The target was the probable inosine/xanthosine triphosphatase of Halalkalibacterium halodurans.

Target sequence: MWTIMIGSKNRAKVHALQEVVIRDKIIVRSEAVPSDVASQPFSDQETIQGAINRANHCLSFDGVDYGVGLEGGVVRSEYGLFLCNWGALVSQTGDQWVAGGARVPLPQEVAHELEGGKELGDIMESLTKNPDVRMTDGAIGYLTDGEISRKAMFQHVVHLLIGQARRDGHLLRTVTH

Starting minibinder sequence: SQAESDAEFLRSFQEYVAAFERFRRDPGSGALAAEKERKRREFRAVFERFGPDYARRTNRDDR

Co-folded model of the target and the binder:
């Protein structure tokens, strides 16, 4: 039985992991840990590093076999500012997997506020009048009119992480020998 | 001060990560495993003192 810790208390992130591994013999733990990057990442590299840092924090706790970090950010492109998200999975033996998720362009007024220094979560709270939006629908939910939730966005990344790790011989289902 | 505590937290985390990276490159080494565990315990002590507050202040996703 494996223990995976996710370096966040955000319900959307925690539930994303729990639901992906619900049929496995996996214990999910969660802890609030820092990303050690800016609270609003502005590149893929910064977002990936935040995810890795969260995952590494998890490995410091007793009884943790794998650490998971999920991190949202934004990235500039020739088509404007885009929402991005990344995840990292790390093992006690030093293996590391990363995966990128959804890309969605941000409306110009949202991009303007981000360039002015506001965090995306704060902007979404203002636009939706929902102080809990960071943990439920998030920017992706707003931008897609509810077609994709924040949880679903991160579930895709968790599937990519778990799948890569399993292909490399990690998190294998129980085998009778 | 808060700035001094933040710097201590980050330094201790970076030392733990560095020890972990050395262990990853030679996981059969008992000495490197022991050093990783020592740095983990040192970082755990720092995390217990400063970590939850630091995480809350620097990453709003965890509120």
């Amino acid at each position: 039985m494996w223990t995976i810790m996710i370096g966040s208390k955000n319900r959307a992130k925690v539930h994303a992991l729990q639901e992906v591994v619900i049929r496995d013999k996996i214990i999910v733990r969660s802890e609030a840990v820092p990303s050690d990057v800016a609270s609003q990442p502005f590149s893929d590299q910064e977002t990936i590093q935040g995810a890795i840092n969260r995952a590494n924090h998890c490995l410091s706790f007793d009884g943790v076999d794998y650490g998971v970090g999920l991190e949202g950010g934004v990235v500039r492109s020739e088509y404007g500012l885009f929402l991005c998200n990344w995840g990292a999975l790390v093992s006690q033996t030093g293996d590391q997997w990363v995966a990128g998720g959804a890309r969605v362009p941000l409306p110009q007024e949202v991009a303007h506020e981000l360039e002015g220094g506001k965090e995306l979560g704060d902007i979404m709270e203002s636009l939706t009048k929902n102080p809990d939006v960071r943990m439920t629908d998030g920017a992706i939910g707003y931008l897609t009119d509810g077609e994709i939730s924040r949880k679903a966005m991160f579930q895709h990344v968790v599937h990519l992480l778990i799948g890569q790790a399993r292909r490399d011989g990690h998190l294998l289902r129980t085998v009778t020998h | 001060s808060q700035a001094e505590s933040d710097a201590e937290f980050l330094r201790s985390f970076q030392e733990y990560v560095a020890a972990f990276e050395r262990f990853r490159r030679d996981p059969g080494s008992g000495a490197l495993a022991a050093e990783k565990e020592r740095k983990r315990r040192e970082f755990r002590a720092v995390f217990e003192r400063f970590g939850p507050d630091y995480a809350r202040r620097t990453n709003r996703d965890d509120r």

All structures and outcomes described here were predicted by computation, and none was measured experimentally.

## Trial 1

With F13Y+Y16L+R40K, the binder was predicted to bind worse. On its first helix, Y13 added hydrogen bonds to target N53 and N56, but L16 only grazed target S60, where tyrosine had packed. On the second helix, K40 hydrogen-bonded to target Q92, giving up arginine's bond to the target S60 backbone and its salt bridge with target D62. These losses probably outweighed the gains.

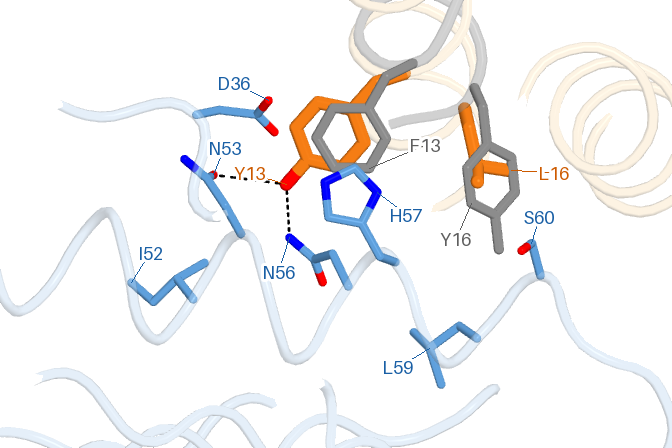
F13Y+Y16L, with old side chains in gray, new ones in orange and target residues, including N53, N56 and S60, in blue. These views use one predicted model apiece and draw its polar contacts as dashes; the text follows the consensus of the predictions, so the two can differ.

## Trial 2

F9S+D61V+D62H made the modelled interaction far weaker, and the binder could not be placed reliably. The edits removed first-helix F9, which had rested against target P34 and H57, and the acidic groups of the C-terminal tail, where D61 had paired with target K13, R134 and R150. Either loss may have contributed.

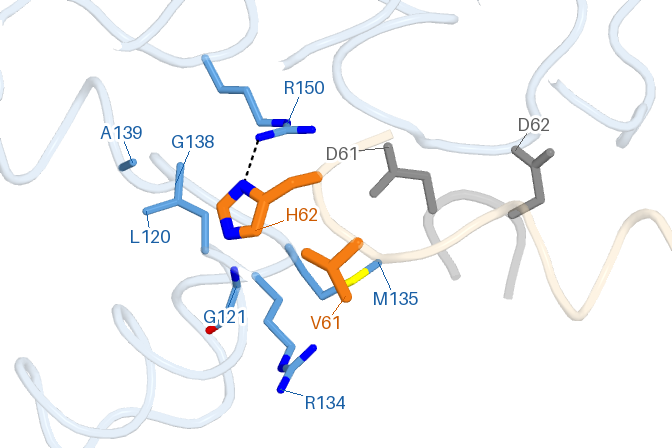
D61V+D62H near target R134, M135 and R150, with the old binder superimposed on the new pose.

## Trial 3

After F9V+Y16F+F43Y, predicted binding was essentially unchanged. Binder V9 lost the contacts of phenylalanine, whereas F16 reached target L59 as well as S60, and second-helix Y43 added a hydrogen bond to target H57. Gains and losses may have cancelled. The starting design remained the parent sequence.

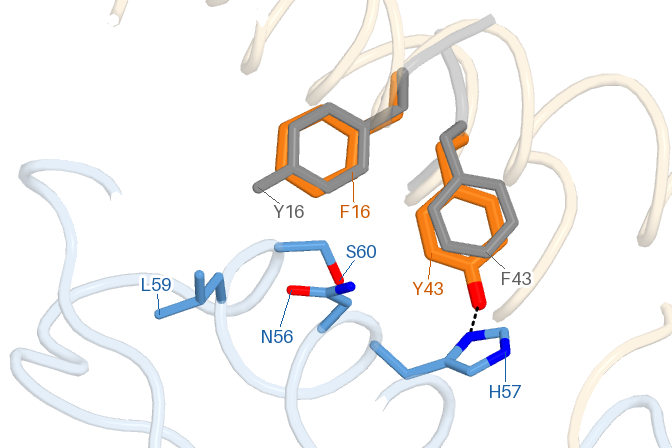
Y16F+F43Y beside target H57, L59 and S60.

## Trial 4

R63M left the modelled interaction about as strong as before. The binder's terminal arginine had only brushed target M135, while methionine lay against target G72, G73 and L120 and bonded through its backbone to K13. Binder D62, however, now sat near the like-charged target E119, possibly offsetting the new packing. The edit was not kept.

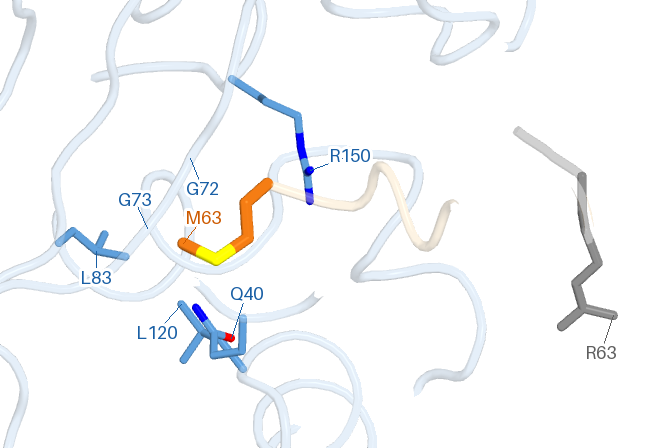
R63M near target G72, G73 and L120, with the old binder overlaid on the new pose.

## Trial 5

The F9Y+R40N+F43H variant was expected to be a weaker binder. Although Y9 gained a hydrogen bond to target H57, the short, neutral N40 lost the bond to the target S60 backbone and the salt bridge with target D62. Binder H43, smaller and more polar than phenylalanine, scarcely reached target H57 and S60. A looser second helix was the likely cost.

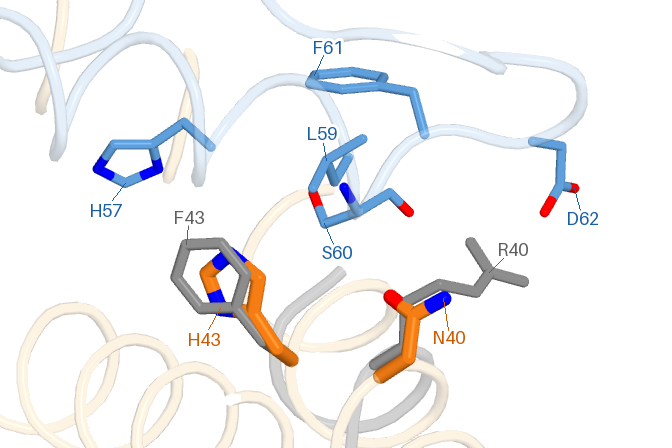
R40N+F43H facing target H57, S60 and D62.

## Trial 6

With F9R+Y16I+R44M, the modelled interface deteriorated sharply, leaving no dependable binding geometry. In the parent sequence, F9 had covered target P34 and H57, Y16 had met target S60, and second-helix R44 had hydrogen-bonded to that serine. Aromatic packing and a polar contact were removed together, so their effects could not be separated.

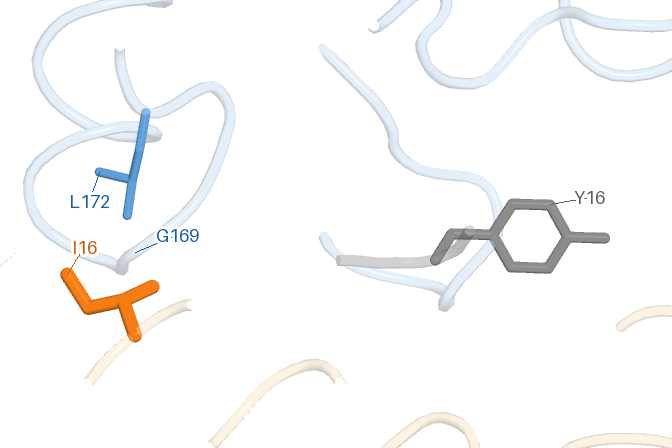
Y16I near target G169 and L172, with the old binder superimposed on the new pose.

## Trial 7

F9I+R40N+F47L gave a design predicted to bind far worse, in an uncertain position. Binder F9 and second-helix F47 had lain against target P34 and H57, and V33 and F61, respectively. Aliphatic replacements may have covered these surfaces poorly, and asparagine could not reproduce the salt bridge from binder R40 to target D62.

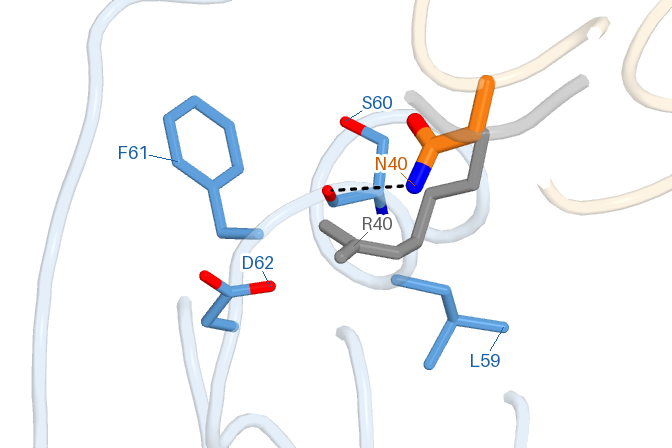
R40N beside target S60, F61 and D62.

## Trial 8

On its own, R40F made the modelled interaction much weaker, and no trustworthy pose emerged. A phenyl ring can neither donate a hydrogen bond to the target S60 backbone nor pair with target D62, as arginine had. This isolated edit suggested that binder position 40 needed those polar interactions, could not accommodate the ring, or both.

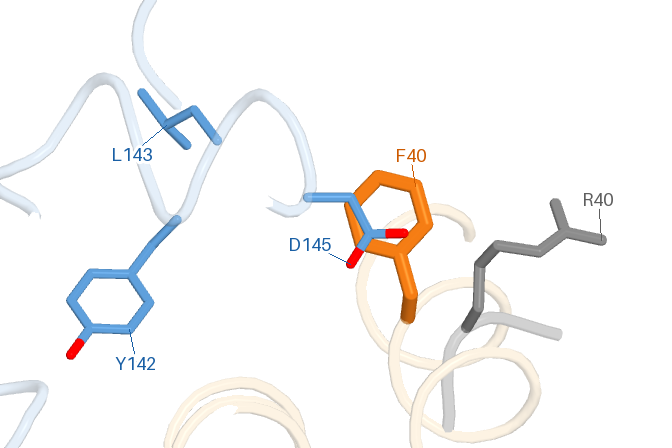
R40F near target Y142, L143 and D145, with the old binder overlaid on the new pose.

## Trial 9

The modelled interface improved with Y16F+R40K+A55I. Binder F16 extended its packing from target S60 to L59. On the second helix, I55 spanned target A32, V33 and P34, where alanine had met only V33, and neighbouring binder Y54 gained a hydrogen bond to target D36. Unlike in trial 1, K40 preserved the salt bridge with target D62. Broader nonpolar contact plausibly explained the gain, and this design became the parent sequence.

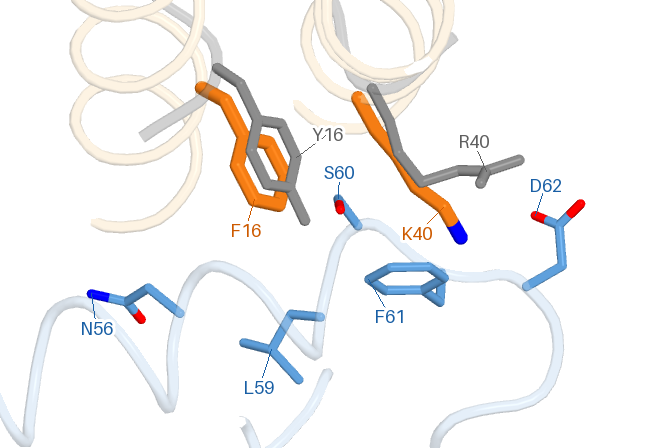
Y16F+R40K alongside target L59, S60 and D62.

## Trial 10

R24Y+R60E+D61A made little difference to predicted binding and was not retained. First-helix Y24 still touched target G94 but lost arginine's hydrogen bond to its backbone. In the tail, E60 gave up salt bridges with target E119 and D122, and A61 those with target K13 and R54. New contacts from binder N59 to target V33 and P34 may have compensated, or those salt bridges may have contributed little.

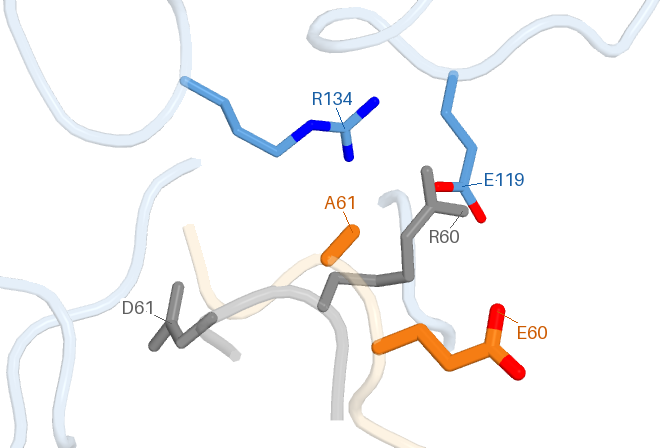
R60E+D61A near target E119 and R134, with the old binder superimposed on the new pose.

## Trial 11

Carrying R24Q+F47V+I55V, the design was expected to be a weaker binder. Q24 preserved the hydrogen bond to the target G94 backbone, but V47 no longer reached target F61, and V55 lost target V33 while keeping A32 and P34. Shrinking these hydrophobic side chains on the second helix was the more likely cause.

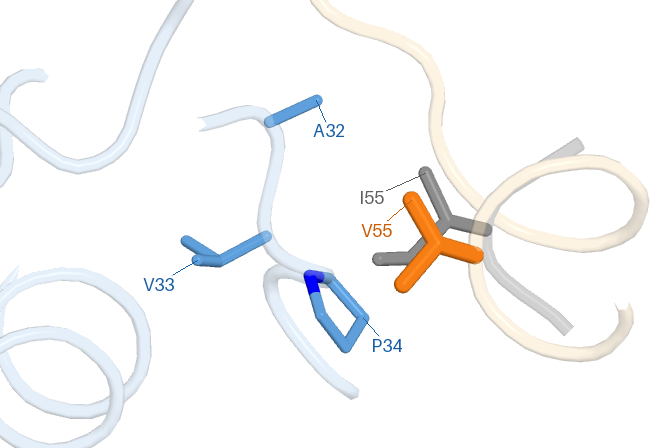
I55V against target A32, V33 and P34.

## Trial 12

Under F16Q+R60D+D62V, the modelled interaction became far weaker and the binder's placement doubtful. Polar glutamine replaced the ring lying on target L59 and S60, and D60 reversed a charge that had paired with target E119 and D122. A similar reversal had been tolerated in trial 10, and binder D62 had only skimmed target M135, so F16Q was a plausible but unproven cause.

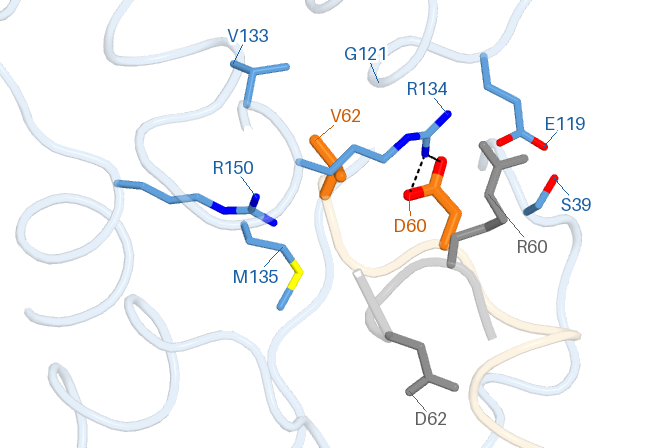
R60D+D62V near target S39, E119, R134 and M135.

## Trial 13

The K40R+R60P+D61G variant was predicted to bind better and became the parent sequence. Restored R40 regained its hydrogen bond to the target S60 backbone and kept the salt bridge with target D62. P60 and G61 gave up their predecessors' contacts, while binder K36, N59 and D62 gained hydrogen bonds to target Q92, V33 and S8, respectively. Arginine's additional donors, a rearranged tail or both could have been responsible.

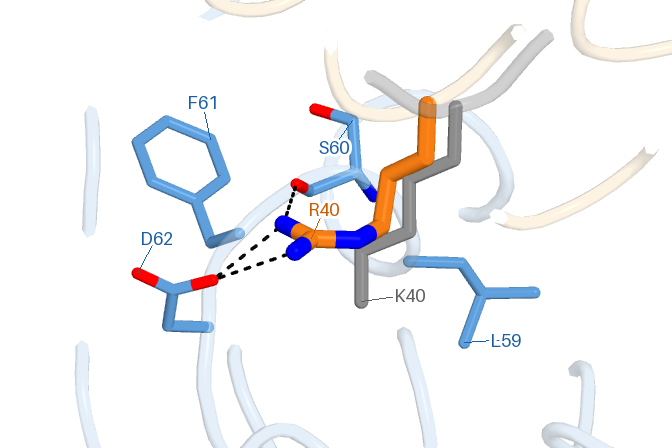
K40R beside target S60, F61 and D62.

## Trial 14

With L10K+A45E+N59D, the modelled interaction grew stronger, and all three edits were carried forward. First-helix K10 lost leucine's contact with target D36, and second-helix position 45 made no lasting contact before or after. In the tail, D59 traded hydrogen bonds to target V33 and R54 for packing against P34 and a salt bridge with R54. That charge pairing offered the most direct explanation, although it was not tested alone.

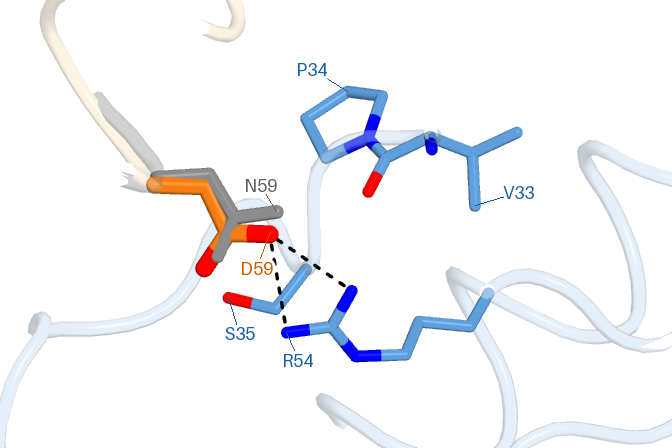
N59D near target V33, P34 and R54.

## Trial 15

F20L improved the modelled interface slightly and entered the parent sequence. On the binder's first helix, phenylalanine had touched target L59, Q92 and G94, whereas the smaller leucine kept only G94. The contacts did not account for this modest gain.

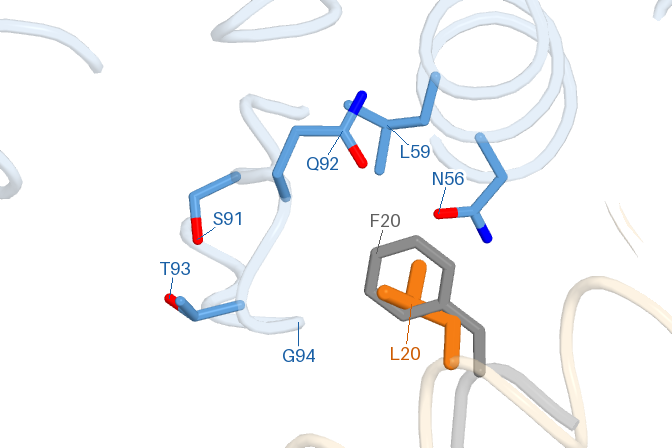
F20L alongside target L59, Q92 and G94.

## Trial 16

F13T left predicted binding about the same and was not adopted. The first-helix ring had rested on target N53, N56 and H57, while threonine only grazed target D36 and H57. Binder F9 also lost target H57, and binder Y54 lost target P34 and D36. Why these losses cost so little was unclear.

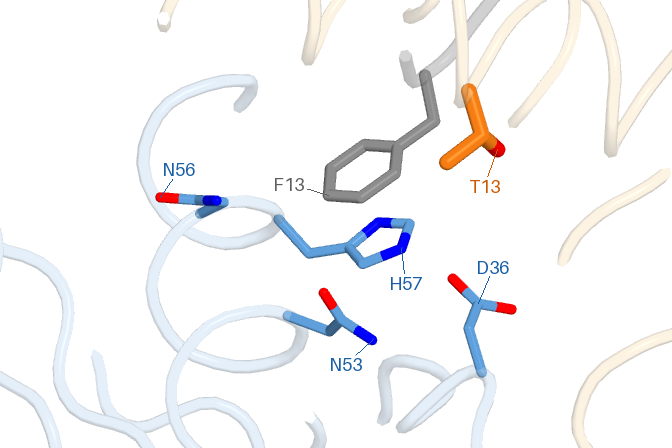
F13T facing target D36, N53, N56 and H57.

## Resulting design and target preferences

The best design overall came from trial 15 and was predicted to bind far better than the starting sequence, with a confidently modelled interface. It carried L10K+Y16F+F20L+A45E+A55I+N59D+R60P+D61G, position 40 having returned to arginine.

Final sequence: SQAESDAEFKRSFQEFVAALERFRRDPGSGALAAEKERKRREFREVFERFGPDYIRRTDPGDR

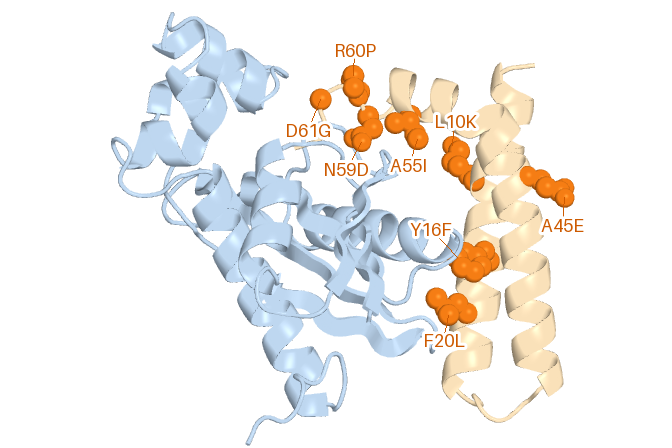
The whole final complex, with the target in pale blue, the binder in pale orange and side chains that differ from the start as orange spheres.

The predictions favored a long, positively charged side chain at binder position 40, preferably arginine, which engaged both the S60 backbone and D62 of the target. Around it they favored substantial hydrophobic residues: F16 on target L59 and S60, F43 on target H57 and S60, F47 on target F61, and I55 across target A32 to P34. Polar contacts completed the modelled interface, with binder R24, K36, R44 and Y54 hydrogen-bonding to target G94, Q92, S60 and D36, respectively. In the tail, acidic D59 paired with target R54, and D62 with target K13 and R54.

The clearest thing to avoid was phenylalanine at binder position 40. Designs with asparagine there, a nonaromatic residue at 16 or 47, or no acid at 62 were also predicted to bind worse, although those edits always came with others. Binder positions 13, 60, 61 and 63 each tolerated a very different side chain, and leucine was slightly preferred to phenylalanine at 20, so more contact did not by itself mean stronger predicted binding.